The binder covers a surface of MraZ, a transcriptional regulator from Cyclobacteriaceae, that is mostly helical, with an acidic stretch leading into a more hydrophobic patch. A neighboring strand adds an isoleucine to the site.

The target sequence, which may be a single domain of the protein: MGVFTGDYICKLDAKGRLVLPARLKASLPESPSNELYLRKGLENCLVLRTHLEAKKEYSLLANLDATDERVRDFQRAYFRREVIVEMDSAGRILIPKNLLLYAKLEDSASVIGIGTRIEIWNTESLDAREEAALGNYAAMYSEFMGKNG

The starting design, a 74-residue minibinder: GKLSQPELQRAYAEFDRIRQSIGSEYKEQVEEIREANGGELTPEVKAEMEALRQEALKPLRALVAARQRVIKAN

In silico complex, binder last:
Amino acid sequence: MGVFTGDYICKLDAKGRLVLPARLKASLPESPSNELYLRKGLENCLVLRTHLEAKKEYSLLANLDATDERVRDFQRAYFRREVIVEMDSAGRILIPKNLLLYAKLEDSASVIGIGTRIEIWNTESLDAREEAALGNYAAMYSEFMGKNG
Amino acid sequence: GKLSQPELQRAYAEFDRIRQSIGSEYKEQVEEIREANGGELTPEVKAEMEALRQEALKPLRALVAARQRVIKAN
């Protein structure tokens, strides 16, 4: 129902199961299924979101001009990366091994809420990325959130 | 020693709260400079912002290191 927010550190078990933080689980909309949509993120992270949000992404992809070979290559790469995961009664999701390797996840992960999506990161990678982004904050804020003066 | 799960979750929440506080203070200071200069990012404004970034990085790096020690110990 609400917006995903927060920064959590979660353990991964030996099989790649992760218990979704209670506050993030509480923000999920009511749904007849416990299915969530997991894909590779652009920055060696994982992106987890609802069926509704995944369908919005699919619509954007479908509107690209598929007569362009690069568009077709991108669409293939995108859809072959999609995995549907089912959250169990304990709130766990099973992350497939290829996605664990892509995101460099071992025994723990940072799980962050970013509005309409959840991202799952190697914590050291996320910390380094946030540190690097700090230097660009003023320019990014002016560009994305307000007028440039 | 190892923390219980509730203790560990409280520690992670406290690390996150402090991290957000550092970031918020930095962002507020950057916005004050931007407004004082009409939103213009001259070389002088950018240098001042870089100095603020360096001051924010000191406590941020210390926090990250402390959190990593807790992660490794638990």

Two binder helices face this surface. The first carries Y12, R19, Y26, K27 and V30, and the second presents side chains from M49 to I71. All structures and binding outcomes here come from a model, and none has been measured.

The first variant carries V64→N in the binder's second helix, where valine rests against the target's D127. Computed binding is essentially unchanged. Asparagine keeps that contact and hydrogen bonds to the target's E131, but contacts elsewhere both form and break, so the gains and losses may cancel. The starting design remains the current lead.

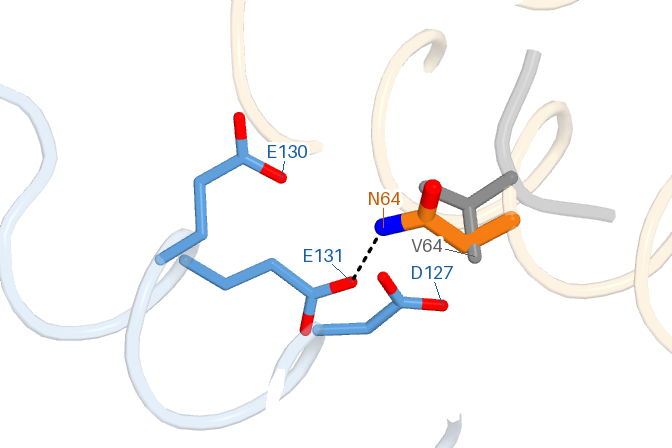
V64→N near target D127, E130 and E131, with the old side chain in gray, the new one in orange and the target's residues in blue. The close-ups each come from a single predicted structure, whose polar contacts are dashed; only those that persist from model to model count as bonds in the text.

In the first helix, G23→V replaces a glycine that makes no consistent contact with the target. The substitution is predicted to be helpful. Valine only grazes the target's E130 and L134, so the benefit may come as much from steadying the helix, where glycine is a poor fit, as from filling space. This variant becomes the current lead.

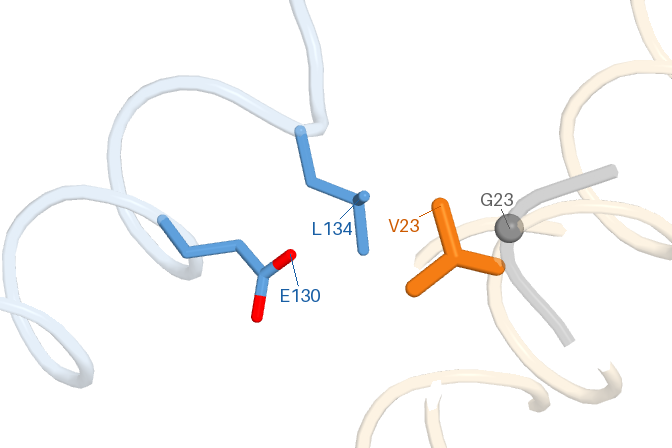
G23→V beside target E130 and L134.

V23→R exchanges that valine, lightly touching target E130 and L134, for a long, charged side chain. Computed binding goes down sharply, and the model cannot place the binder with confidence. Although arginine could in principle pair with E130, it may be too large or polar for the space beside L134. Valine stays.

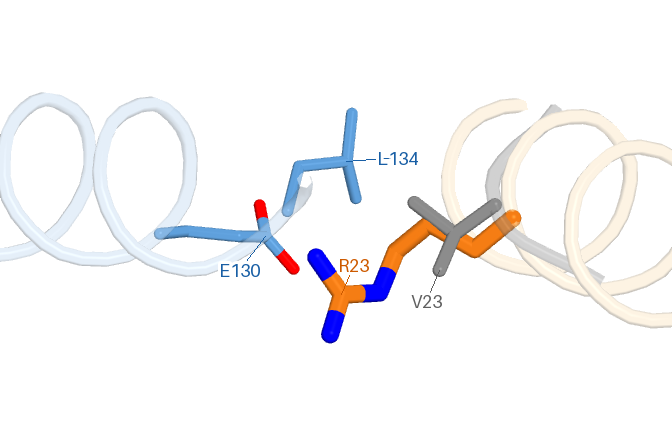
V23→R laid onto the earlier design's pose, with target E130 and L134.

The binder's R67, in the second helix, lies against the target's I9 and forms a salt bridge with its D127. With R67→Q, the design is far less likely to bind, by the model. No reliable arrangement of the complex emerges. Glutamine is shorter and neutral, and probably cannot link the target's strand and acidic helix as arginine does. The lead keeps R67.

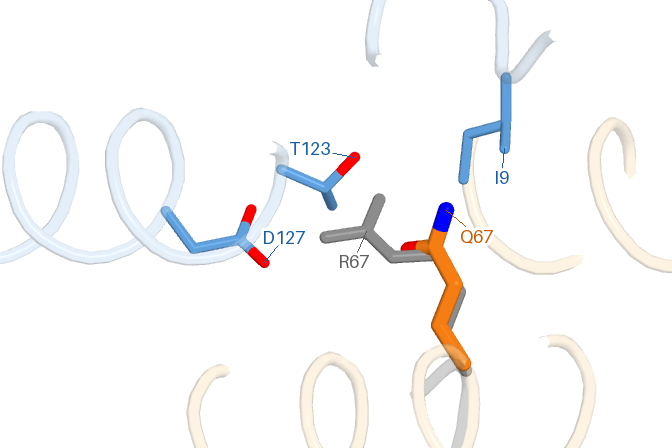
R67→Q overlaid on the earlier pose, with target I9, T123 and D127.

V64→H puts a ring where the binder's valine meets target D127. This is computed to be strongly unfavorable, and the variant is dropped. Its docking is too uncertain to read contacts from. Since asparagine is tolerated here, the rigid shape of histidine is a likelier obstacle than its polarity.

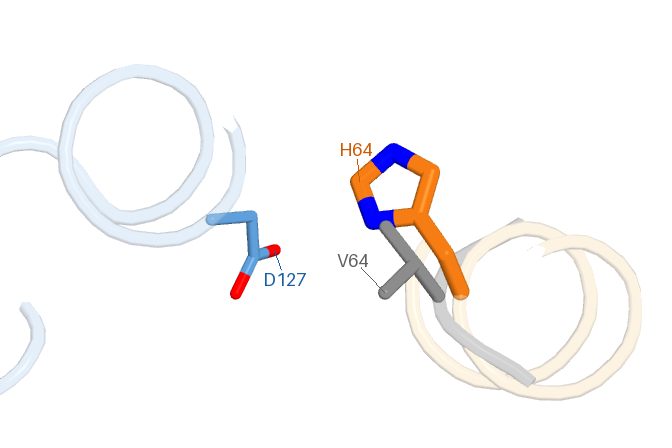
V64→H superimposed on the earlier pose, next to target D127.

On the first helix, V30→K alters a valine that sits against the target's A138. The variant comes out far behind in the prediction, with no well-defined binding position. A small hydrophobic contact offers nothing to compensate a partly buried charge, which may be why lysine fares poorly. V30 is retained.

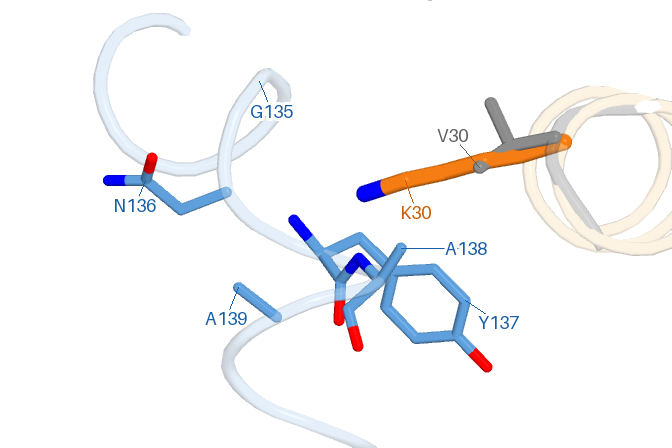
V30→K laid onto the earlier pose, with target residues G135 through A139.

L57→A shortens a second-helix leucine that leans on the target's E131. The substitution is predicted to be harmful and is not kept. The binder adopts a different pose, in which alanine just brushes target P32. Leucine's bulk against the nonpolar part of the glutamate may help hold the original alignment.

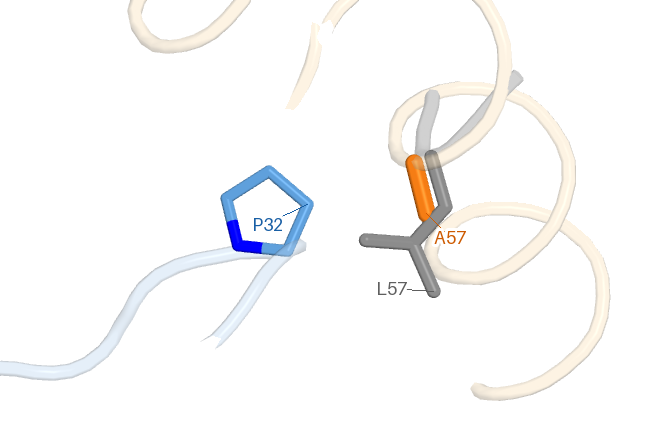
L57→A near target P32, with the old binder laid onto the new pose.

R67→H substitutes histidine for the arginine that spans target I9 and D127. Computed binding falls steeply, and the model finds no convincing complex. Histidine is short and mostly uncharged at neutral pH, so it presumably supplies neither the reach nor the salt bridge. The current lead stands.

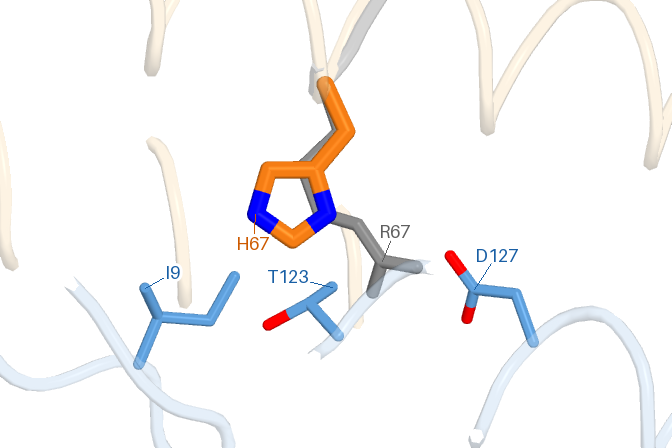
R67→H overlaid on the earlier pose, with target I9, T123 and D127.

Y12→F removes the hydroxyl from a first-helix tyrosine in contact with the target's I9. This variant comes out behind in the prediction, so tyrosine stays. Phenylalanine still rests on I9, and the contacts do not explain the loss.

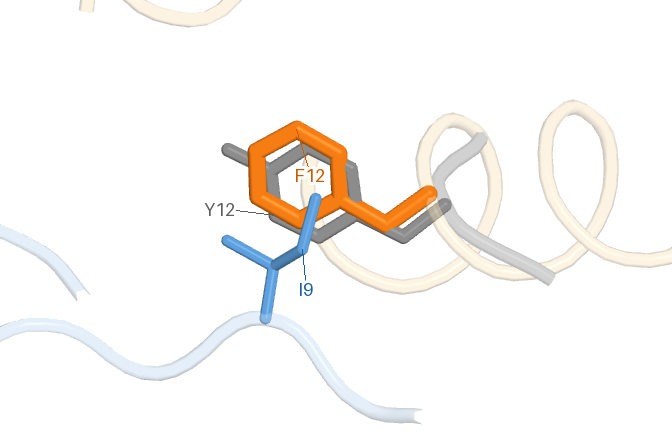
Y12→F beside target I9.

With R67→M, a flexible hydrophobic side chain replaces the arginine that touches target I9 and pairs with D127. The change is predicted to be very harmful, leaving the binder without a dependable placement. Methionine could plausibly cover I9, but like glutamine and histidine it lacks a steady positive charge, which suggests that the salt bridge matters. Arginine is kept.

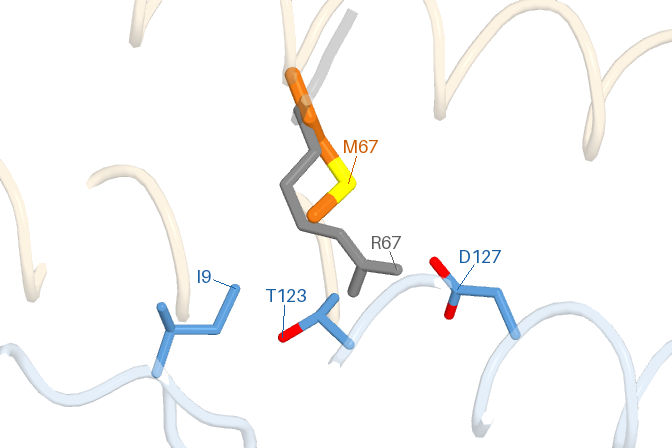
R67→M superimposed on the earlier pose, with target I9, T123 and D127.

Y26→E changes a first-helix tyrosine that lies against the target's L134 and hydrogen bonds to its backbone. By the model, the variant is much less likely to bind, and its position on the target is unresolved. The probable causes are the loss of the ring and its hydroxyl, and the arrival of a negative charge near an acidic surface. It is set aside.

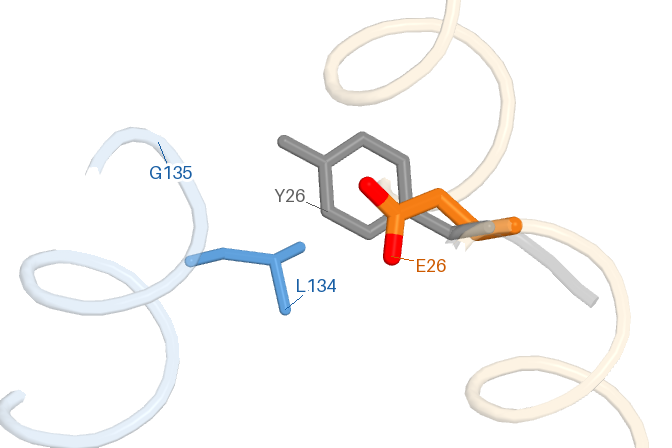
Y26→E laid onto the earlier pose, with target L134 and G135.

V64→M lengthens the binder side chain that adjoins target D127. The substitution is predicted to be harmless, without improving on the lead, which keeps valine. Methionine maintains the contact, while binder Q68 loses its hydrogen bond to target E124. A flexible chain can apparently adapt to this spot where the histidine ring cannot.

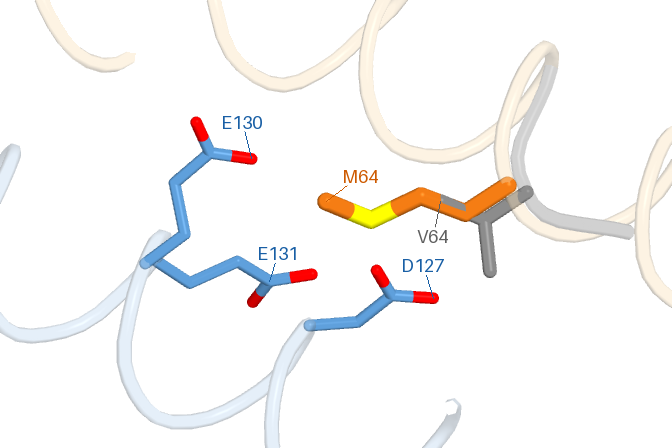
V64→M near target D127, E130 and E131.

In the current lead, R53 on the second helix touches the target's L134. R53→Y makes this side chain aromatic, and computed binding goes up. Tyrosine lies across target L134 and G135 and hydrogen bonds to the backbone of E131, while binder V23 settles more closely against L134. A flat ring with a polar tip likely suits this uncharged patch better than arginine does. The substitution joins V23 in the lead.

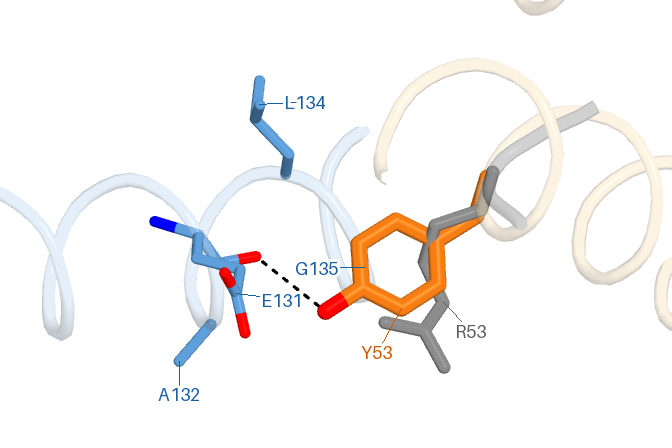
R53→Y with target E131, A132, L134 and G135.

V64→N is now made in the lead that carries V23 and Y53, where V64 still meets target D127. Computed binding holds about level. As before, asparagine keeps that contact and adds a hydrogen bond to target E131, which binder L60 also comes to touch. The new bond may only repay the cost of displacing water, and it is not carried forward.

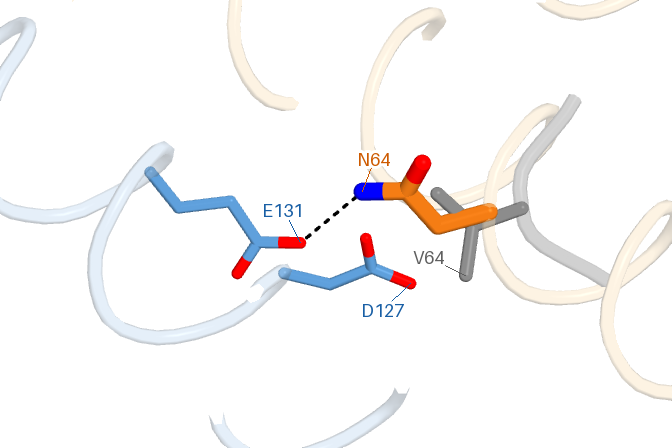
V64→N beside target D127 and E131.

L60→Y enlarges a second-helix leucine that scarcely reaches the target's L134. The substitution is computed to be favorable. Tyrosine nestles against target E130, E131 and L134, with hydrogen bonds to the E130 side chain and the D127 backbone. It seems to fill underused space while satisfying the polar groups around it. This variant takes over as the current lead.

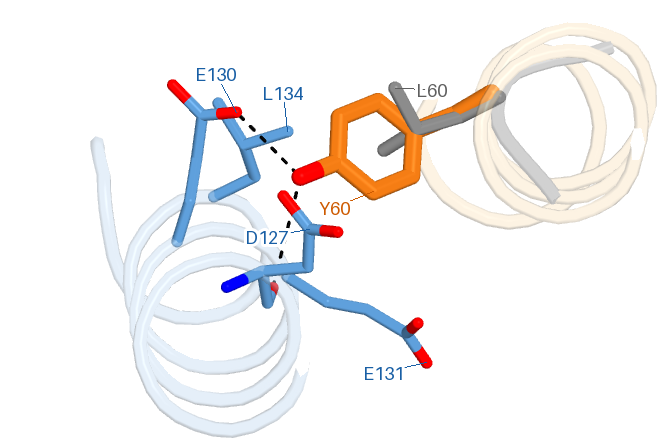
L60→Y among target D127, E130, E131 and L134.

K27→N shortens a first-helix lysine that runs alongside the target's Y137. The variant comes out far behind in the prediction and is discarded. Asparagine still touches Y137, but the binder's V30 loses contact with target A138, its E31 with target Y137, and its R34 no longer hydrogen bonds to target S142. The long lysine chain may help seat this whole stretch of helix.

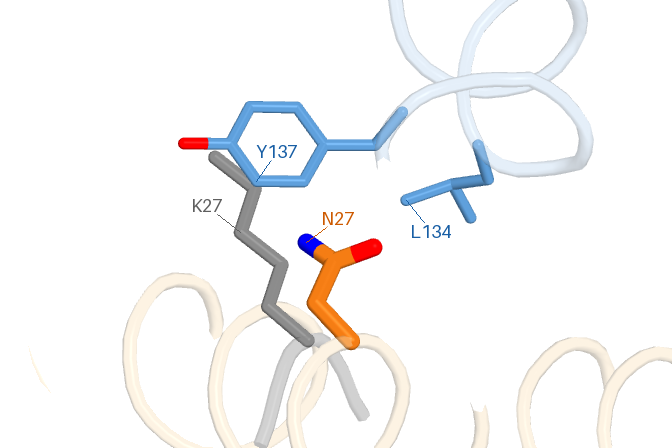
K27→N near target L134 and Y137.

The best design overall combines G23→V, R53→Y and L60→Y, and it comes out far ahead of the start in the prediction.

Its sequence: GKLSQPELQRAYAEFDRIRQSIVSEYKEQVEEIREANGGELTPEVKAEMEALYQEALKPYRALVAARQRVIKAN

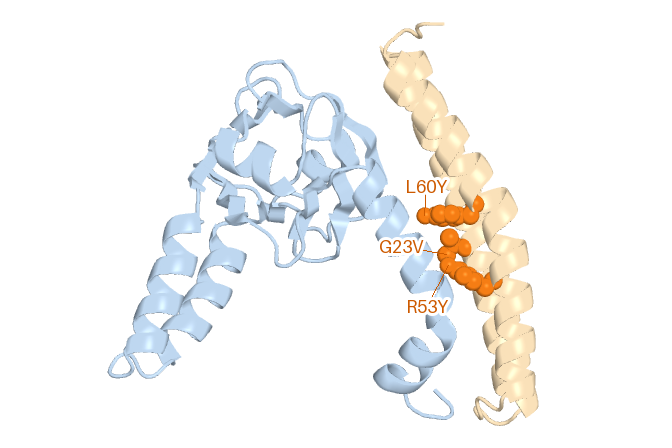
The whole final complex, with the target in pale blue, the binder in pale orange and the side chains that differ from the start as orange spheres.

The predictions favor a binder that surrounds the target's L134 with uncharged side chains: a compact valine at position 23, and tyrosines at 26, 53 and 60 that combine ring contacts with hydrogen bonds to the target's backbone. Toward the target's I9 and D127, they favor tyrosine over phenylalanine at binder position 12, and arginine over every alternative tried at 67. Binder R19 and R61 also pair with target acids, though no variant tests them. Leucine is preferred to alanine at 57, against target E131, while the long K27 and the small, hydrophobic V30 suit the target's Y137 and A138.

The changes to avoid, by the model, are introducing charge at binder positions 23, 26 or 30, removing it at 67, and shortening the side chains at 27 or 57. Position 64 accepts valine, asparagine or methionine but not histidine, and an extra hydrogen bond there brings no clear gain in computed binding.